Scientist: A tryptophan on one of the target's helices marks this site, which also takes in the edge of a β-sheet. The target is an HK97 gp10 family phage protein: MFRDNSRACKEAIKRAELRWLQAAALVIQSQAKALAPVDTSNLKTSINHKIVVDKLEAYIGTNADYAVYVEFGTGEFAENGQGRKGGWVYTNSEGKTIFTRGSKPQPYLRPAYTQNKQALIQLLNRYLREIR

The starting minibinder is: QEEEEEEEERRRRRRELLEELEKVAEQAVEEIFEGQELGEEGSLFYIRMVPNKEGREKIEEVQIELLEVEEEQ

Folding the sequences together gives this model.
């Protein structure tokens, strides 16, 4: 009966999409950790994911204080154009006073997704073809 | 001969539906890059992956047809 097939099919699709979201989140998390700059070990460790099952949503990211700045850059190099100009000084982890005009972007999260997008779409299609 | 023609038509339709499924799977999910300042506690930077409603509805239509084509086993 079409109604029974439709309900079972919708449930199978939801299961396939959830399975895919879990796999995709792990792939993106792993790639973001691999792409994170080596001198940002706290950033690498903080990259995580969360699945919101009832909405079929996934979040992949980090709450490290400087996460946005590593991704988009700072100062004169910031991608959004709103970084501080003219330079400033700060004290580094060794206690030294350093002058800087900012830092160039070192993207880790955006390429973790964009470099894997096609493979993830192919995986979703595979899970959808496996529905019984 | 009638059974052979019906089987060939079923296989042709199945191939067409699988090709359509591949196309609609590309439309199934959206990504949104978001950053939020959490005040004095730092920031939150993440990608949010959400279902695309139209893409999901197309997947359902294609999958229902695939089940009907394969029910003849």
């Amino acid at each position: 009966m079409f109604r029974d097939n439709s309900r079972a099919c919708k449930e199978a699709i939801k299961r396939a999409e959830l399975r895919w979201l879990q796999a995709a989140a792990l792939v993106i998390q792993s790639q973001a950790k691999a792409l994170a700059p080596v001198d940002t070990s706290n950033l690498k460790t903080s990259i995580n994911h969360k699945i919101v099952v009832d909405k079929l949503e996934a979040y992949i990211g980090t709450n490290a204080d400087y996460a946005v700045y590593v991704e988009f850059g700072t100062g004169e190099f910031a991608e959004n154009g709103q970084g501080r100009k003219g330079g400033w000084v700060y004290t580094n982890s060794e206690g030294k006073t350093i002058f800087t005009r900012g830092s160039k972007p070192q993207p880790y999260l955006r390429p973790a997704y964009t470099q894997n997008k096609q493979a993830l779409i192919q995986l979703l299609n595979r899970y959808l073809r496996e529905i019984r | 001969q009638e059974e052979e023609e019906e089987e060939e038509e079923r296989r042709r339709r199945r191939r067409e539906l699988l090709e359509e499924l591949e196309k609609v799977a590309e439309q199934a999910v959206e990504e949104i890059f978001e950053g939020q300042e959490l005040g004095e506690e730092g920031s939150l930077f993440y990608i949010r992956m959400v279902p695309n409603k139209e893409g999901r509805e197309k997947i359902e239509e294609v999958q229902i047809e695939l089940l009907e084509v394969e029910e003849e086993q």

How do they meet?

Colleague: Binder Val29 and Met49 lie against that tryptophan, target Trp20. The binder's second strand pairs with the target's sheet, and its two helices rest on target helices. All structures and binding changes here are computed, not measured.

Scientist: Do the binder substitutions L44A, F45N and Y46W compromise recognition of the target?

Colleague: No, predicted recognition improves, and this design becomes the running best. On the pairing strand, Asn45 gives up phenylalanine's contacts with target Phe72 and Leu109 but hydrogen-bonds to target Glu71 and Tyr108. Where Tyr46 covered only target Tyr59, Trp46 spreads along the sheet, hydrogen-bonding to Asn63 and the Thr62 backbone. Ala44, in the preceding loop, merely grazes the target. The new polar contacts and broader ring plausibly help, but their shares are unknown.

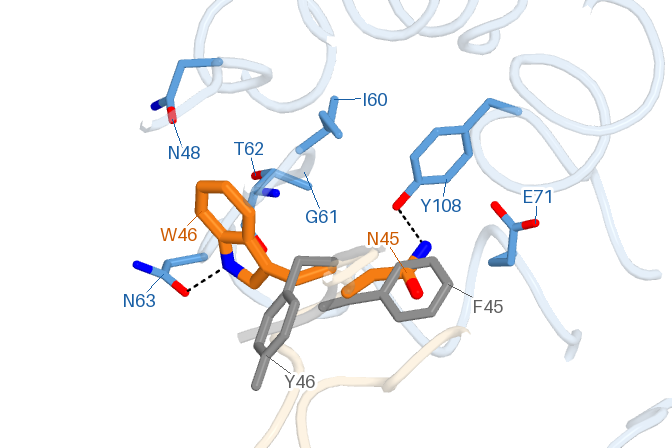
F45N and Y46W near target Asn48, Thr62, Asn63, Glu71 and Tyr108, with old side chains gray, new ones orange and target residues blue. Dashes in these pictures mark polar contacts in a single prediction; the text goes by what most predictions agree on, which may be fewer bonds.

Scientist: I'm thinking about R14H in the first helix. Is it worth it?

Colleague: Not for binding; no change is expected. Neither arginine nor histidine makes a lasting target contact here, so the running best stays.

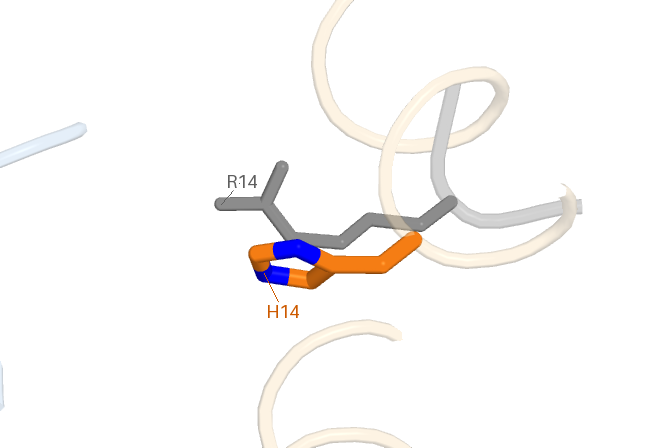
R14H, with no target residue near enough to draw.

Scientist: Can you determine whether binding rises after L18A, E22S and E71M?

Colleague: It stays flat in the prediction. In the first helix, Ala18 loses a marginal contact with target Arg129, and Ser22 only brushes target Asn125, where glutamate packed. In the second, Met71 touches target Asn5 without the former hydrogen bond. These contacts seem dispensable, and none of the substitutions is kept.

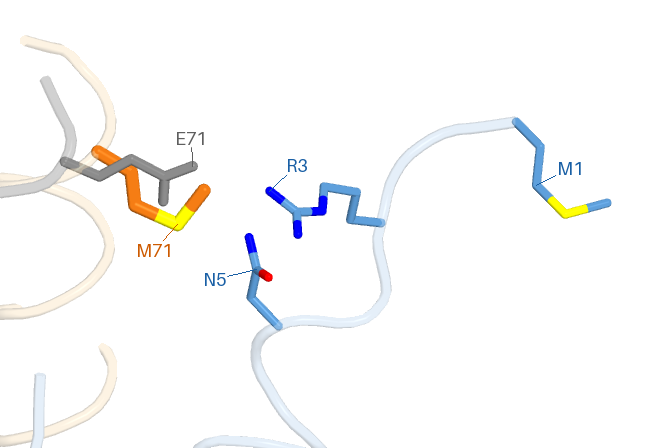
E71M beside target Met1, Arg3 and Asn5.

Scientist: Is binding preserved, improved or reduced following Q63H?

Colleague: Reduced, the prediction says. Gln63, in the binder's second helix, lies against target Cys9 and Ile13 and hydrogen-bonds to the Leu128 backbone. Histidine keeps Ile13 and reaches Ile131, but loses Cys9 and Leu128. Its rigid ring may fit less well between these helices.

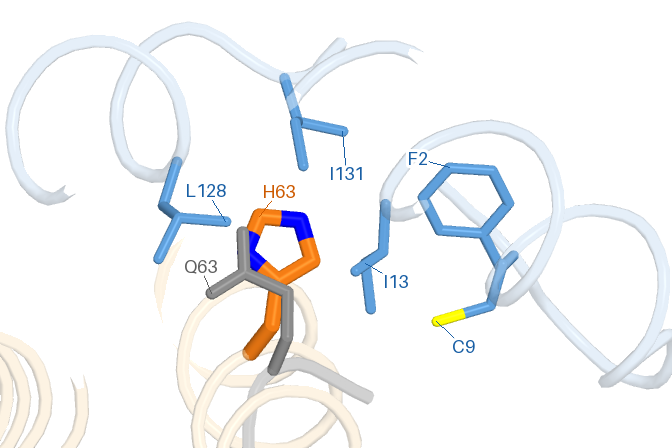
Q63H among target Phe2, Cys9, Ile13, Leu128 and Ile131.

Scientist: Does Q36A compromise recognition?

Colleague: No, recognition is predicted to improve, and Ala36 joins the running best. This loop residue still touches target Tyr113 but loses glutamine's hydrogen bond to it. The contacts don't explain the gain.

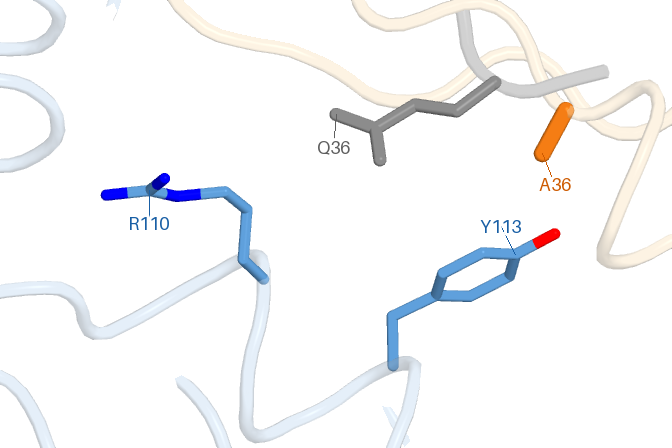
Q36A near target Arg110 and Tyr113.

Scientist: Would F33Y with S43W be worthwhile?

Colleague: Probably not; binding is predicted to fall. In the first helix, Tyr33 adds hydrogen bonds to the backbone of target Tyr113 and Lys117 but loses phenylalanine's contact with Leu120. In the loop, Ser43 hydrogen-bonded to the backbone of target Ala64, Ala67 and Val68, whereas Trp43 lies over toward Asn48 and Asn63. That snug loop contact may need a small residue, though either substitution could be responsible.

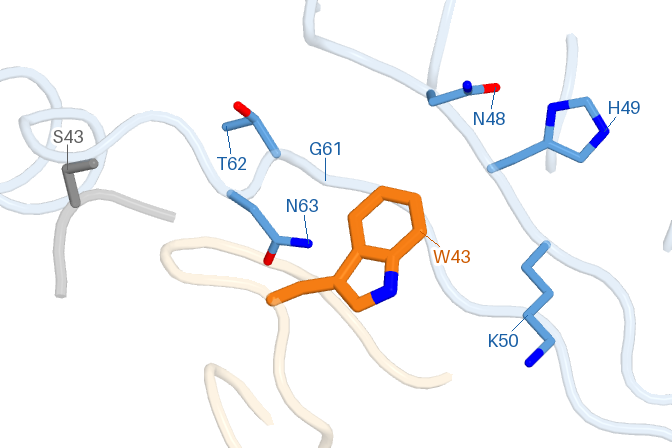
S43W near target Asn48, His49, Thr62 and Asn63, with the old binder overlaid on the new pose.

Scientist: Does binding rise after P51A and N52L?

Colleague: Yes, it rises in the model, and both enter the running best. Pro51, just past the binder's strand, only rested on target Leu56. Alanine has the backbone NH that proline lacks, and it forms a backbone hydrogen bond with Leu56, plausibly extending the strand pairing. Leu52 grazes target Glu17, where asparagine made no regular contact, and binder Arg56 gains target Ile13 and Lys14. Neither substitution is tested alone.

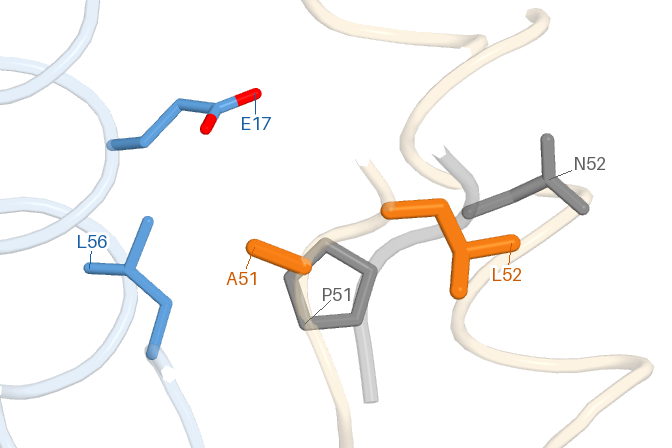
P51A and N52L beside target Glu17 and Leu56.

Scientist: Do I32V and Q63I preserve, improve or reduce binding?

Colleague: They reduce predicted binding. Val32, in the first helix, still meets target Trp20. Ile63 keeps target Cys9 and Ile13 but cannot make glutamine's hydrogen bond to Leu128, and binder Leu67 loses Cys9. Branching close to the backbone may suit position 63 poorly, but the smaller valine could also contribute.

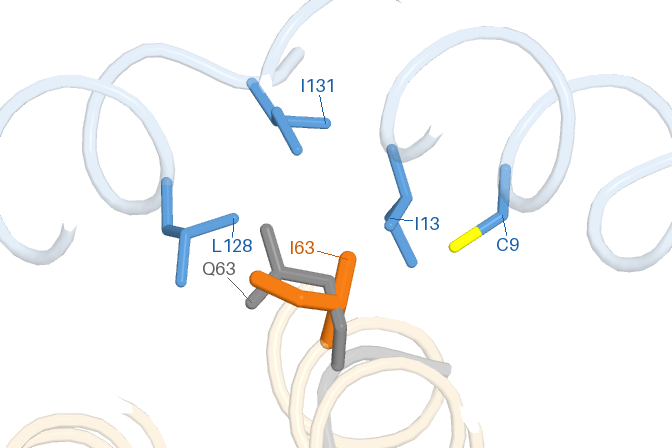
Q63I among target Cys9, Ile13, Leu128 and Ile131.

Scientist: Do R56K and E60D, both in the second helix, compromise recognition?

Colleague: Yes, severely, according to the prediction. Lys56 keeps the salt bridge to target Glu17 but loses arginine's packing on target Ile13 and Lys14. The shorter Asp60 leaves target Lys10 and Ile13 and puts its negative charge near Glu17. Both charges are conserved, so reach and shape appear to matter.

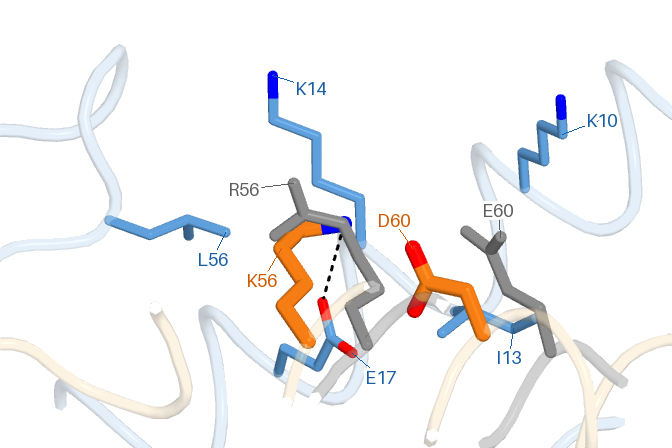
R56K and E60D facing target Lys10, Ile13, Lys14, Glu17 and Leu56.

Scientist: Is K53E worth making?

Colleague: Not for binding, which is expected to stay about the same. This second-helix position has no persistent target contact with either charge, so Lys53 stays.

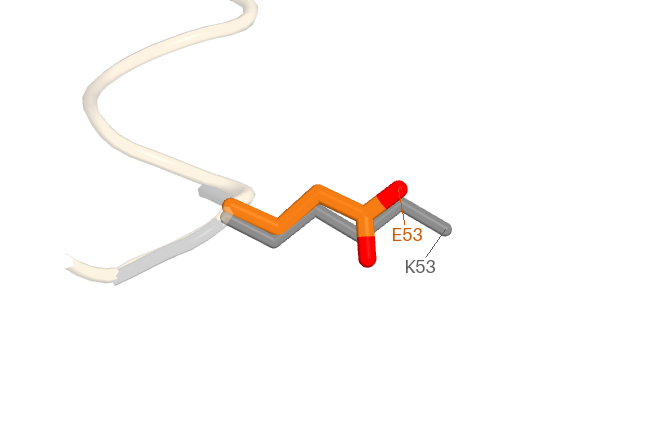
K53E, with no target residue close enough to show.

Scientist: Tell me whether binding rises after N45E.

Colleague: No, predicted binding falls sharply. Glu45 keeps the backbone pairing with target Thr62 and a hydrogen bond to Tyr108. But asparagine's amide could donate a hydrogen bond to target Glu71, whereas glutamate sets a negative charge beside it. Repulsion in place of that bond is the likely cause.

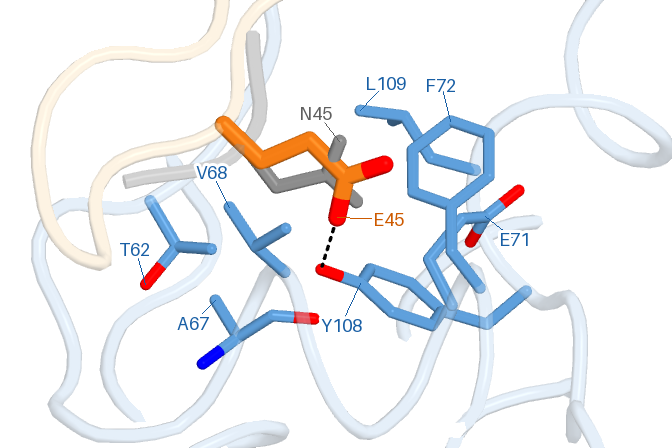
N45E near target Thr62, Glu71, Tyr108 and Leu109.

Scientist: Is binding preserved, improved or reduced following E26K, E60T and E68P?

Colleague: Greatly reduced in the model. All three helical positions lose their target partners: Ile121 for position 26, Lys10 and Ile13 for 60, and Phe2 for 68. The binder also shifts on the target. Proline may disrupt the second helix, but the blame can't be divided.

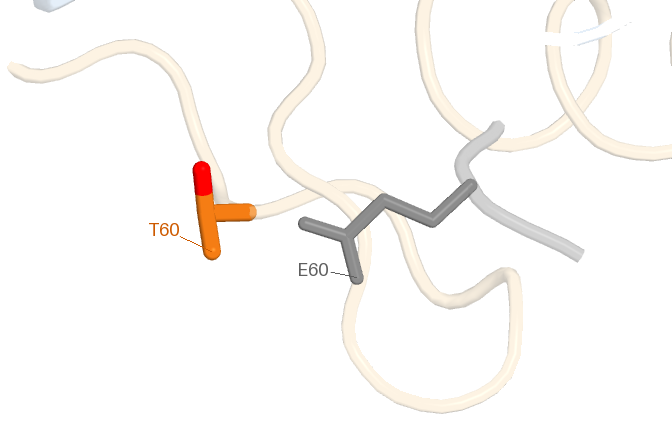
E60T, with the old binder overlaid on the new pose and no target residue within drawing range.

Scientist: Does Q63M compromise recognition?

Colleague: No, predicted recognition is essentially unaffected, and Gln63 stays. Methionine loses target Cys9 and the hydrogen bond but packs against target Ile13, Leu128 and Ile131. So that bond isn't essential. Taken with histidine and isoleucine, this suggests the position suits a long, flexible side chain that reaches Leu128.

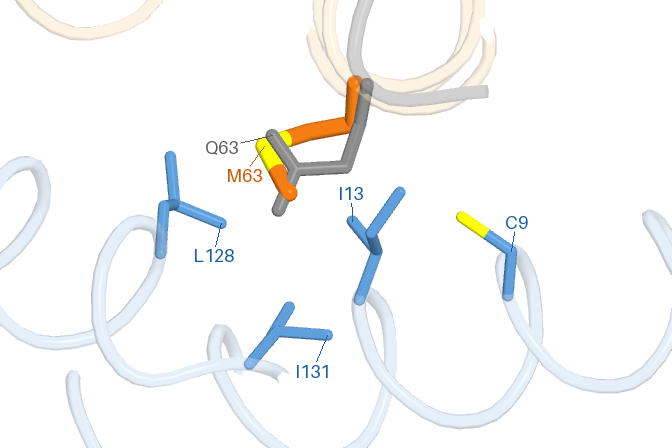
Q63M among target Cys9, Ile13, Leu128 and Ile131.

Scientist: What about I47L on the pairing strand? Worth it?

Colleague: No change in binding is expected, so it isn't adopted. Leucine keeps the backbone bond to target Ile60 and the packing on Leu109 and Tyr113, and adds Ile28. This hydrophobic patch seems to accept either shape.

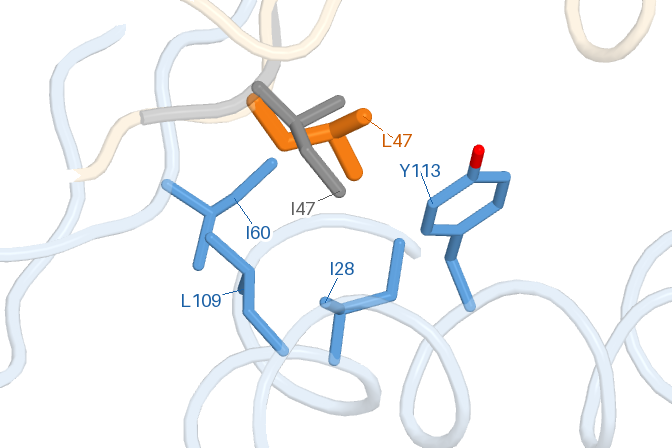
I47L against target Ile28, Ile60, Leu109 and Tyr113.

Scientist: Can you determine whether binding rises after F33Y and E60V?

Colleague: It is predicted to fall steeply. Tyr33 keeps target Tyr113 but loses Lys117 and Leu120, perhaps because its hydroxyl is awkward there. Val60 still touches target Lys10 and Ile13, but has no charge to complement the lysine and is a poorer helix former. Binder Ala51 also loses its backbone bond to target Leu56. Either substitution could drive the loss.

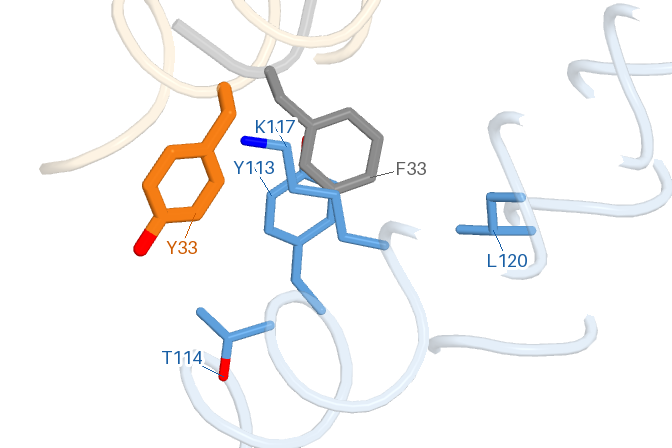
F33Y near target Tyr113, Thr114, Lys117 and Leu120.

Scientist: Is binding preserved, improved or reduced with F33Y, N45F and W46F?

Colleague: Much reduced, by prediction. Tyr33 again touches only target Tyr113. Phe45 regains broad packing, including target Phe72 and Leu109, but forfeits the hydrogen bonds to Glu71 and Tyr108. Phe46 covers only target Tyr59 and lacks tryptophan's hydrogen bonds. Extra hydrophobic contact at 45 apparently doesn't offset the combined losses.

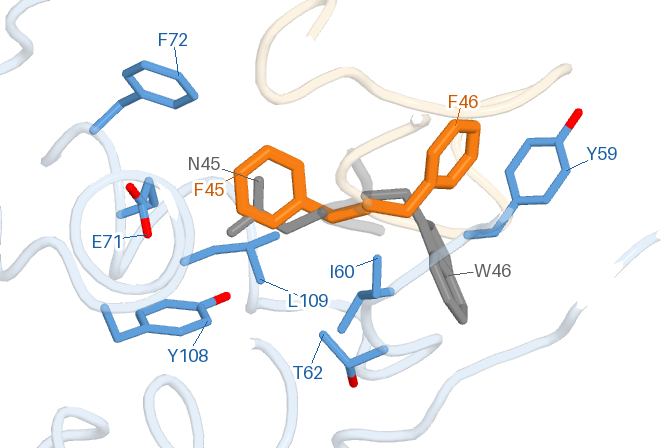
N45F and W46F near target Tyr59, Thr62, Glu71, Phe72, Tyr108 and Leu109.

Scientist: Do F33Q, W46N and L67I compromise recognition?

Colleague: Yes, predicted recognition suffers badly. Gln33 loses all of phenylalanine's target contacts. Asn46 still hydrogen-bonds to target Thr62 and Asn63 but no longer covers Tyr59. Ile67, in the second helix, touches target Cys9 as leucine did. Lost aromatic packing is a plausible cause, though neither ring is removed alone.

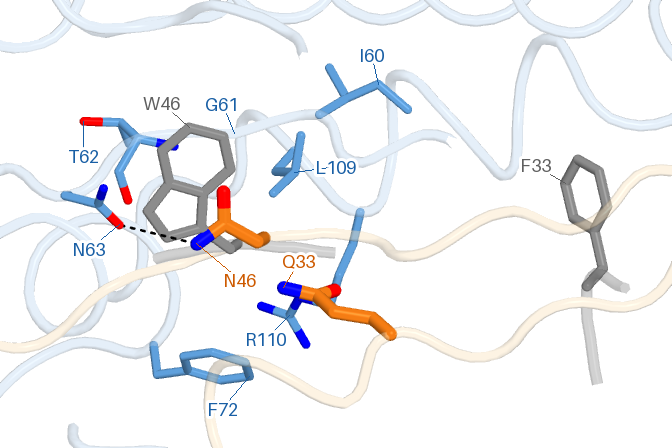
W46N and F33Q near target Ile60, Thr62, Asn63, Leu109 and Arg110.

Scientist: Which design comes out best overall?

Colleague: The one carrying Q36A, L44A, F45N, Y46W, P51A and N52L. It is predicted to bind far better than the start, with a confidently modelled interface. Its sequence is: QEEEEEEEERRRRRRELLEELEKVAEQAVEEIFEGAELGEEGSANWIRMVALKEGREKIEEVQIELLEVEEEQ

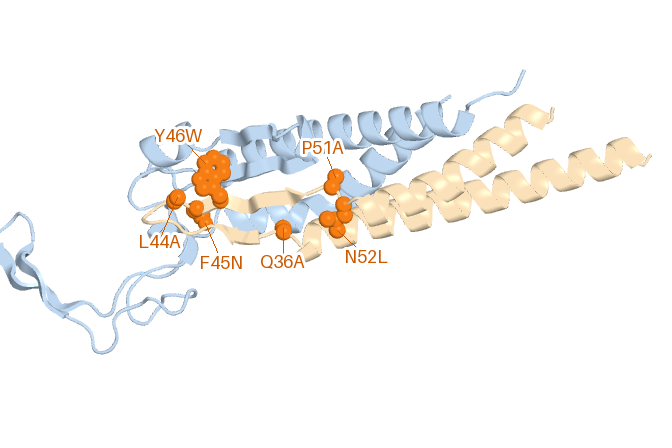
The final complex, with the target pale blue, the binder pale orange and side chains that differ from the start as orange spheres.

Scientist: So what does this target want from a binder?

Colleague: The predictions favor a strand paired with the target's sheet from Thr62 to Leu56. On the binder, that means a neutral hydrogen-bond donor such as Asn45 facing target Glu71, a broad ring such as Trp46, isoleucine or leucine at 47, and a free backbone NH at 51. The preceding loop does well with small residues at 36, 43 and 44.

On the binder's helices, they favor Phe33 against target Tyr113, Lys117 and Leu120, the long charged Arg56 and Glu60 around target Ile13, and glutamine or methionine at 63. Binder positions 14 and 53 appear tolerant.

The clearest things to avoid are a negative charge at 45 and histidine at 63. Polar replacements at 33, bulk at 43, shorter side chains at 60 and proline in the second helix also look unfavorable, though that evidence, like the case for Trp46, Ala51 and Arg56, comes from combined substitutions.